The target is a helix-turn-helix domain-containing protein from Betaproteobacteria, and the sequence shown may be just one domain of it. Its binding site combines a helical patch near the C-terminus with a loop region near the N-terminus.

Target sequence: MTKSFTPPGQMHLAGVPLPSLAPFNTDNQRELRIIRALATGARTREELDSIAGASNVPDAIAALRRKGLEIPAHREPVVDRDREVVYRGRYRFTDLDLIRTRHLWESA

The starting design, a 74-residue minibinder: MTPEEIERERARKVALSVIGGYYREAKRDGNKDYTFDFFIAYRRIARAKTLQELKKWYGIGLQFINDFLAQKAQ

This is the structural model for those sequences.
């Protein structure tokens, strides 16, 4: 019968790990271009190479992940020119990635 | 319905009411940052499949509320 979720801030959320919501920051221009690209949708490595003007996107993604962004990659099947199914990764922002980076892409 | 499912749906109703109220307030204030934050939390609470996910996003929403109210008090 007892209430579990009655008022905001009650201890009934104890034991639920909450992520850091601190704003993400970087001075790296390549990272900023990647962030702005990911804010508008999931991107393949090739799309990010084109948008960010970078040949080293995987290293930039790794650096962003070390700095605290999640940036999962989803594998998708595609049929290559030889009619074989291969899997291609798309990088994307999670909702938390969007929240933490919004000050970097909303004003752009 | 299992006891967890009942608790989840009760919690969802409360969480949506609370976060929805602050979403509307932020939107009325023209505060685009908190409007975005509250929209995300609201959507994730509405779509949460487990009590744990719901509690997580409600907790995140409560942090947004605290920050939003602190900003307004300045």
């Amino acid at each position: 019968m007892t209430k579990s979720f009655t008022p905001p801030g009650q201890m009934h959320l104890a034991g639920v790990p909450l992520p850091s919501l601190a704003p993400f920051n970087t001075d790296n221009q390549r990272e900023l271009r990647i962030i702005r690209a990911l804010a508008t949708g999931a991107r393949t490595r090739e799309e990010l190479d084109s948008i960010a003007g970078a040949s080293n996107v995987p290293d930039a993604i790794a650096a962003l992940r070390r700095k605290g962004l999640e940036i999962p990659a989803h594998r998708e099947p595609v049929v290559d020119r030889d009619r074989e199914v291969v899997y291609r990764g798309r990088y994307r922002f999670t909702d938390l990635d969007l929240i933490r980076t919004r000050h970097l892409w909303e004003s752009a | 319905m299992t006891p967890e499912e009942i608790e989840r749906e009760r919690a969802r109703k409360v969480a949506l009411s609370v976060i929805g109220g602050y979403y509307r307030e932020a939107k009325r204030d023209g505060n685009k940052d908190y409007t975005f934050d509250f929209f995300i939390a609201y959507r994730r609470i509405a779509r949460a499949k487990t009590l744990q996910e719901l509690k997580k996003w409600y907790g995140i929403g409560l942090q947004f509320i605290n920050d939003f109210l602190a900003q307004k008090a300045q």

At the outset, the binder's second helix faces the target's helical patch, including D95, I99 and R102. Its third helix spans that patch and the target's loop around P19 and L21, while its first helix meets the target's F5. All structures and binding outcomes here come from computed models of the interface, and none is measured. Each candidate is made from the best design so far, the incumbent, and compared with it.

## Candidate 1: K56M

What does K56M, in the binder's third helix, do to binding? Predicted affinity is about the same. The lysine only grazes the target's V16, P17 and L18, whereas methionine rests against P19. Elsewhere, the binder's A11 moves from the target's F5 to M11, and the binder's V18 and Y22 pick up F5. These rearrangements bring no net gain, so the starting design remains the incumbent.

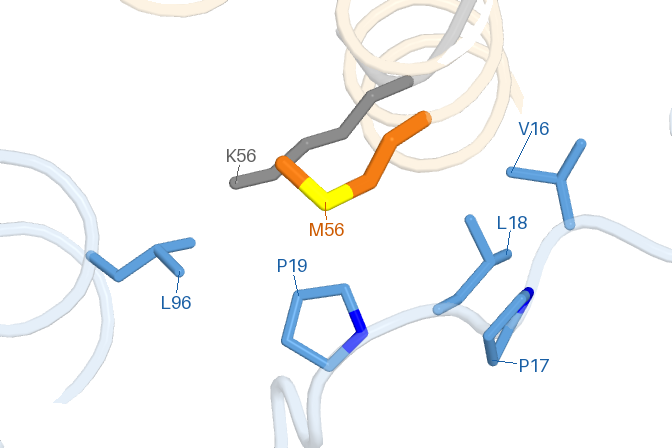
K56M beside the target's V16, P17, L18 and P19, with the old side chain in gray, the new one in orange and target residues in blue. Here and below, any dashes link polar atoms that lie close in one sampled model; some don't hold up in repeat predictions, and the text doesn't count them.

## Candidate 2: I40N

Can asparagine stand in for isoleucine in the second helix, as I40N? Computed binding goes down sharply, and the binder can no longer be placed with confidence. The isoleucine lies against the target's D95 and I99. A polar amide is probably a poor partner for the hydrocarbon side chain of I99, and is costly to shield from water. The change is dropped.

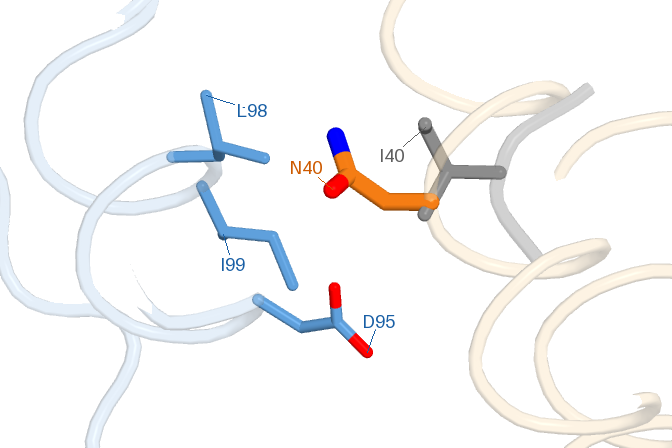
I40N with the target's D95, L98 and I99.

## Candidate 3: R10E

How does R10E, a charge reversal in the first helix, fare? The calculation is essentially indifferent. The arginine only brushes the target's T2, and the glutamate makes no lasting contact, so neither charge seems to matter much here. The binder's K56 settles against the target's P19, but the incumbent stays.

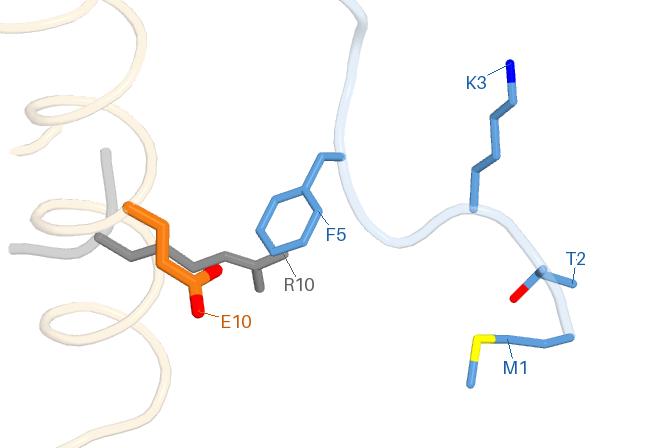
R10E near the target's M1, T2, K3 and F5.

## Candidate 4: I60Y

What follows from I60Y, which puts an aromatic ring in the third helix? Predicted affinity is much lower, and the modelled complex becomes uncertain. Isoleucine fits against the target's P19 and L21, both nonpolar. Tyrosine is longer, flatter and tipped with a hydroxyl, so it plausibly cannot match that surface. The isoleucine is kept.

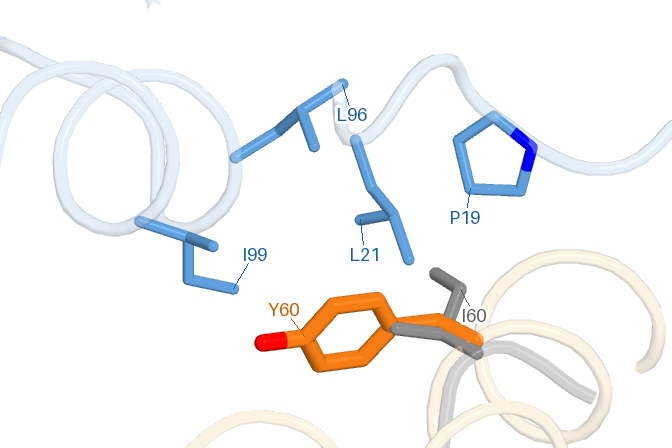
I60Y among the target's P19, L21, L96 and I99.

## Candidate 5: I40E

How does the interface respond to an acid in the second helix, with I40E? The change is expected to hurt badly, and no reliable binding arrangement emerges. Glutamate would replace the hydrocarbon contact with the target's I99 and bring a negative charge close to its D95. Repulsion may contribute, but neutral asparagine also fares poorly, which points to lost nonpolar packing as the shared cause. The incumbent is unchanged.

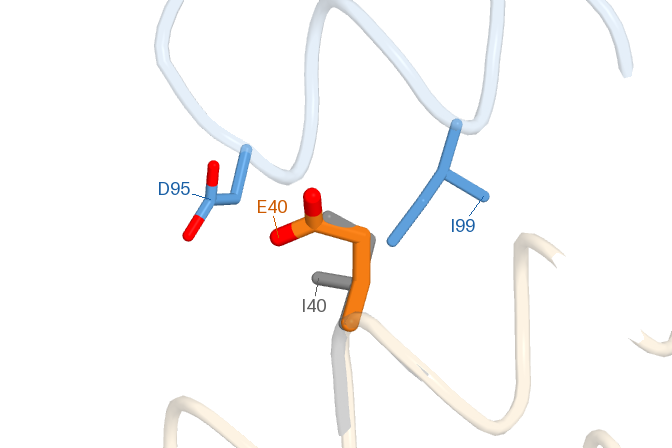
I40E by the target's D95 and I99, with the variant overlaid on the earlier design's pose.

## Candidate 6: G59Y

What happens when G59Y adds a side chain to the third helix? Computed binding goes down. Glycine sits just within reach of the target's L13 and L18, yet tyrosine finds no stable contact with these or any other target residue. One reading is that the loop passes too close to accommodate a large ring. Glycine stays.

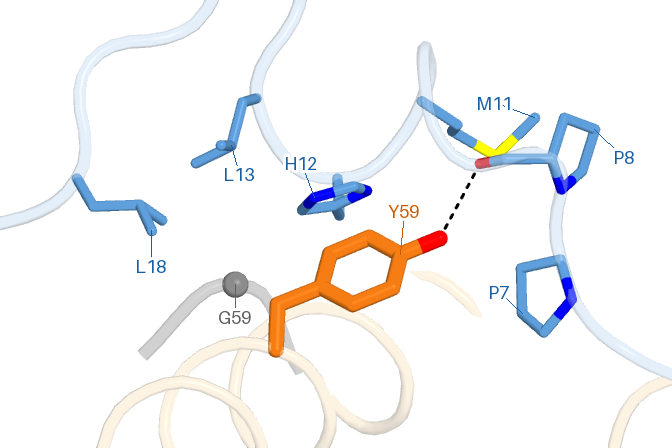
G59Y facing the target's P7, P8, M11, H12, L13 and L18.

## Candidate 7: R10Y

How does a ring in the first helix, R10Y, compare with arginine? It is disfavored by the calculation. The faint contact with the target's T2 disappears, and tyrosine forms no steady one of its own. The binder's A11 trades the target's F5 for M11, and the binder's R44 packs against the target's D95. Since glutamate also gives up T2 without a penalty, the contacts do not explain this result. The change is not kept.

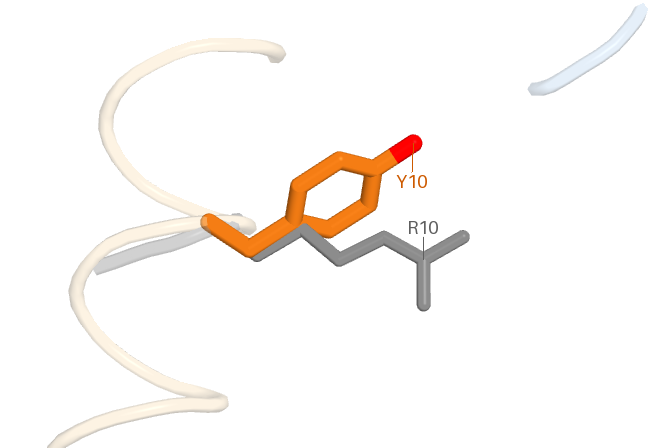
R10Y with the old binder overlaid on the new pose, and no target residue near enough to draw.

## Candidate 8: W57M

Can methionine do the job of the third helix's tryptophan, as W57M? Predicted affinity is far lower, with no trustworthy placement of the binder. The broad indole ring covers the target's D95, L96 and I99. Methionine is also hydrophobic, but it is slim and flexible, suggesting that this spot needs area and shape as well as nonpolar character. The tryptophan remains.

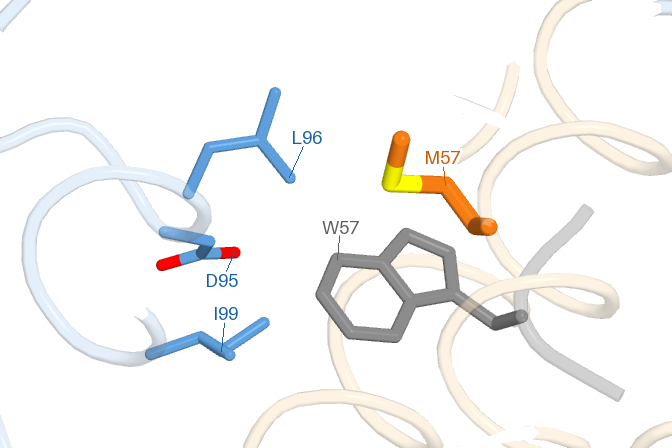
W57M against the target's D95, L96 and I99.

## Candidate 9: V14E

What is the effect of V14E, which swaps a nonpolar residue for an acid in the first helix? Computed binding goes up. Valine makes only glancing contact with the target's F5, and glutamate has no consistent partner in this model. Elsewhere, the binder's K56 gains the target's P19, and the binder's D33 is no longer close to the like-charged target residue E106. Packing is lost between the binder's A11 and the target's F5, and between the binder's F36 and the target's R102.

The benefit may come from a small shift in how the binder sits, though the contacts leave the cause open. V14E is carried forward in the new incumbent.

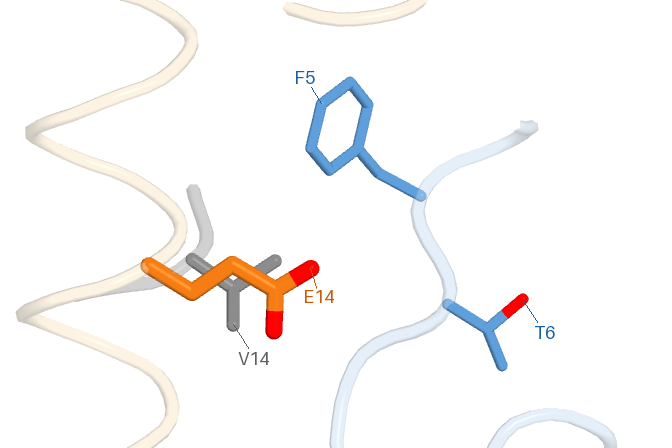
V14E near the target's F5 and T6.

## Candidate 10: I60T

What does I60T, a smaller branched side chain in the third helix, achieve? It is expected to hurt. Threonine holds on to the target's L21 but loses P19. The binder's E14 now touches the target's G9 and hydrogen-bonds to the backbone of Q10, and the binder's L69 meets the target's F5, but these additions do not compensate. Taken with the tyrosine result, this suggests that position 60 needs a nonpolar side chain sized to fit both P19 and L21. The V14E design stays in place.

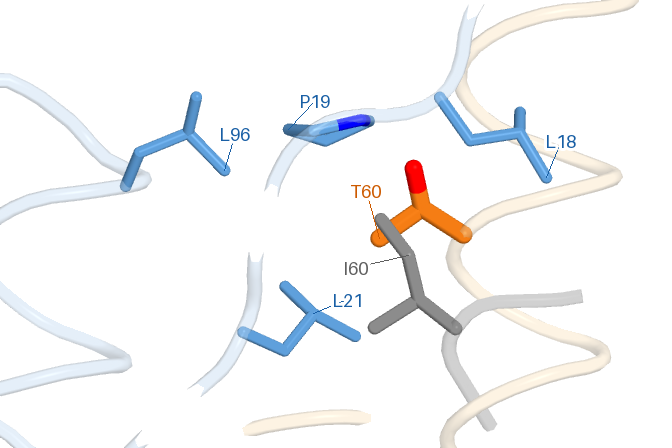
I60T with the target's L18, P19, L21 and L96.

## Candidate 11: I40H

Is histidine a match for the second helix's isoleucine, in I40H? The calculation strongly disfavors it and yields no dependable model of the complex. A flat, polar ring takes the place of the side chain that nestles against the target's D95 and I99. An amide, an acid and an imidazole all bring large losses here, so the likely requirement is nonpolar packing. The change is discarded.

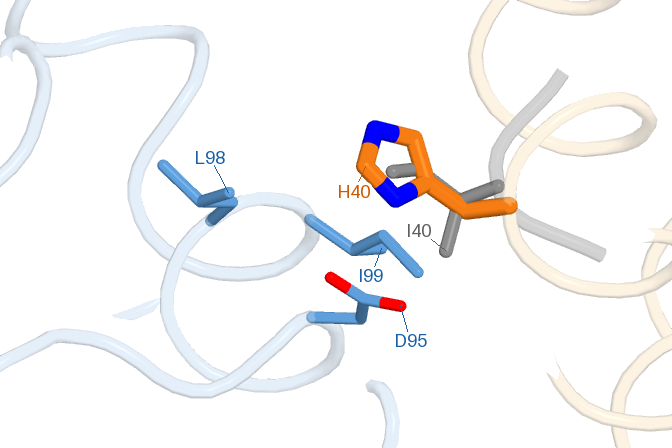
I40H beside the target's D95, L98 and I99.

## Candidate 12: D33E

What comes of lengthening an acid in the second helix, through D33E? Predicted affinity is lower. Like aspartate, glutamate packs against the target's R102 and forms a salt bridge with it, and the binder's F36 regains R102 too. However, the longer side chain also comes close to the target's E106. Repulsion between the two acids is a plausible cause of the loss, and aspartate is retained.

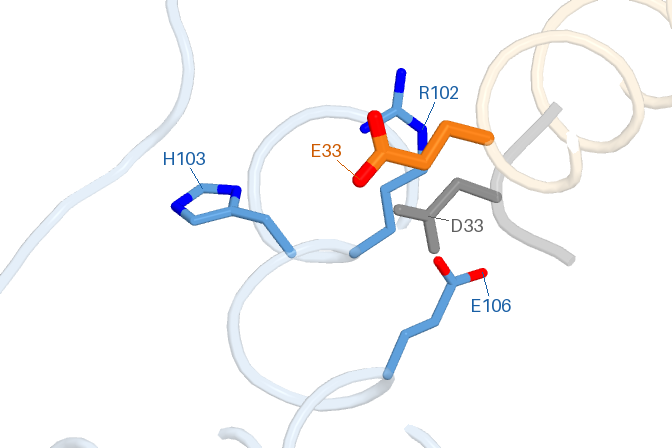
D33E with the target's R102, H103 and E106.

## Candidate 13: D37S

One turn along the same helix, what does D37S do? Computed binding goes down. Aspartate both lies against the target's R102 and pairs with its charge, while serine does neither and merely skims I99. The binder's F36 gains packing on R102 as the binder's D33 loses it. Serine seems too small to offer anything in return for the contacts it gives up, and it is not adopted.

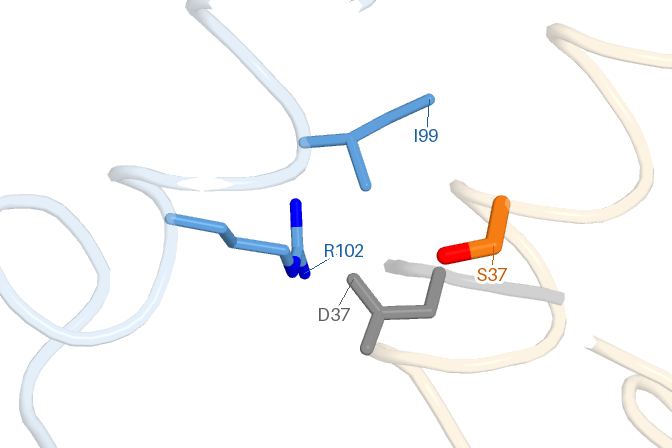
D37S next to the target's I99 and R102.

## Candidate 14: L69R

How does L69R, near the end of the third helix, affect the complex? Predicted affinity hardly moves. Leucine has no regular contact with the target, whereas arginine reaches its F5, and the binder's E14 picks up the target's G9. An arginine can lie favorably against an aromatic ring, but this peripheral contact appears to be worth little. The incumbent stands.

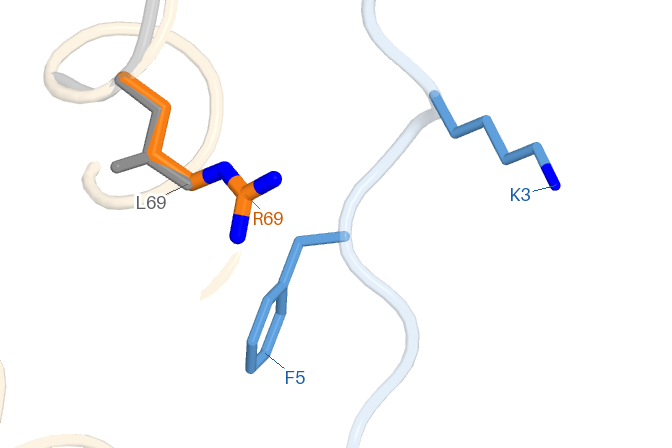
L69R near the target's K3 and F5, with the old binder overlaid on the new pose.

## Candidate 15: D33N

What if D33N removes a charge from the second helix while keeping the side chain's size? The change is expected to make little difference. The salt bridge to the target's R102 goes, but asparagine still packs there, and a backbone hydrogen bond links the two residues. The binder's F36 also recovers its contact with R102. With glutamate disfavored and asparagine tolerated, a short side chain seems to matter more here than a negative charge. The incumbent keeps D33.

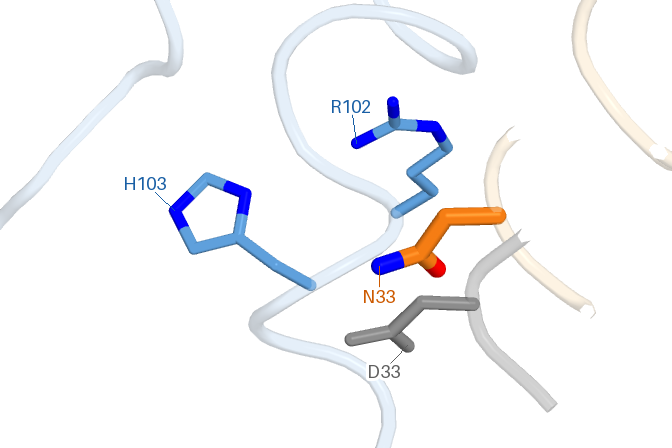
D33N by the target's R102 and H103.

## Candidate 16: D37F

What is the result of D37F, which trades an acid in the second helix for an aromatic ring? Predicted affinity is higher. The salt bridge to the target's R102 is lost, but phenylalanine packs against both R102 and I99. The binder's K32 gains a backbone hydrogen bond with R102, and its F36 packs on that arginine, while its D33 stops doing so.

A ring suits the nonpolar I99 and can also lie along an arginine's long side chain. Comparison with serine suggests that the salt bridge can be spared when substantial packing replaces it. D37F joins V14E in the new incumbent.

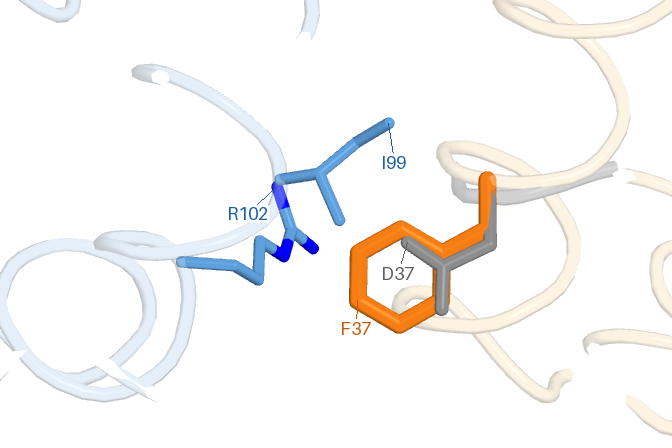
D37F with the target's I99 and R102.

## Candidate 17: K56F

What does a phenylalanine do in the third helix, as K56F? Computed binding stays roughly level. In the incumbent, the lysine already rests on the target's P19, and the ring makes the same contact. The binder's F64 gains packing on the target's L21, with no clear benefit. As with methionine, extra hydrophobicity here seems to add little, and lysine stays.

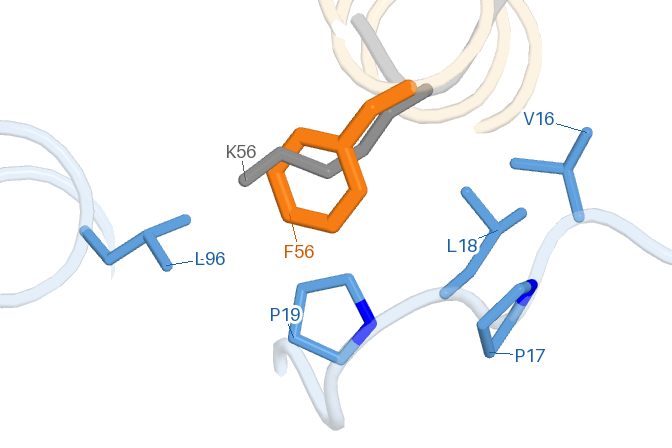
K56F alongside the target's V16, P17, L18 and P19.

## The resulting design

The best design overall carries V14E/D37F. Its predicted affinity is much higher than that of the start, and its interface is modelled with confidence. In this model the binder's E14 touches the target's P8, and the binder's A11, K55 and Y58 gather around the target's M11.

Final sequence: MTPEEIERERARKEALSVIGGYYREAKRDGNKDYTFFFFIAYRRIARAKTLQELKKWYGIGLQFINDFLAQKAQ

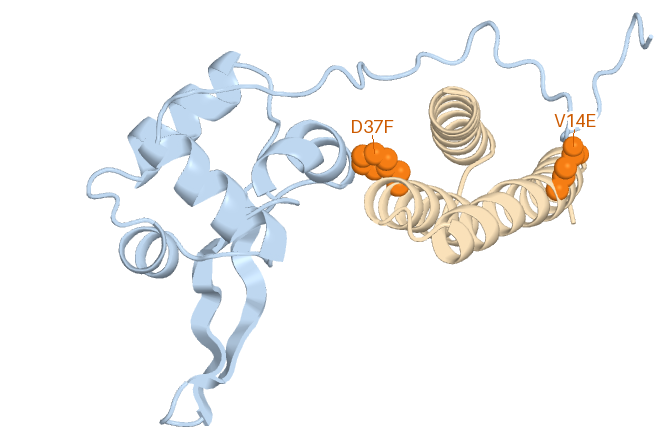
The whole final complex, with the target in pale blue, the binder in pale orange and the side chains that differ from the start as orange spheres.

## What this target wants

The predictions favor a well-fitted nonpolar core. On the target's helical patch around D95, L96 and I99, that means isoleucine at binder position 40 and a broad tryptophan at 57. Against the target's P19 and L21, it means a medium-sized aliphatic residue at 60, like the original isoleucine. An aromatic ring at 37 extends the core across the target's I99 and R102.

Around this core, the binder's F36 covers the target's L98, R102 and W105, and the binder's R43 and R44 pair with the target's D95, though no candidate tests these positions. The calculation prefers a short aspartate or asparagine at binder position 33, and glutamate over valine at 14 for reasons that remain unclear. It accepts the alternatives tried at 56 and 69 without rewarding them.

The changes it argues against are polar residues at binder position 40, methionine at 57, tyrosine or threonine at 60, serine at 37, tyrosine at 10 or 59, and a longer acid at 33 that reaches toward the target's E106.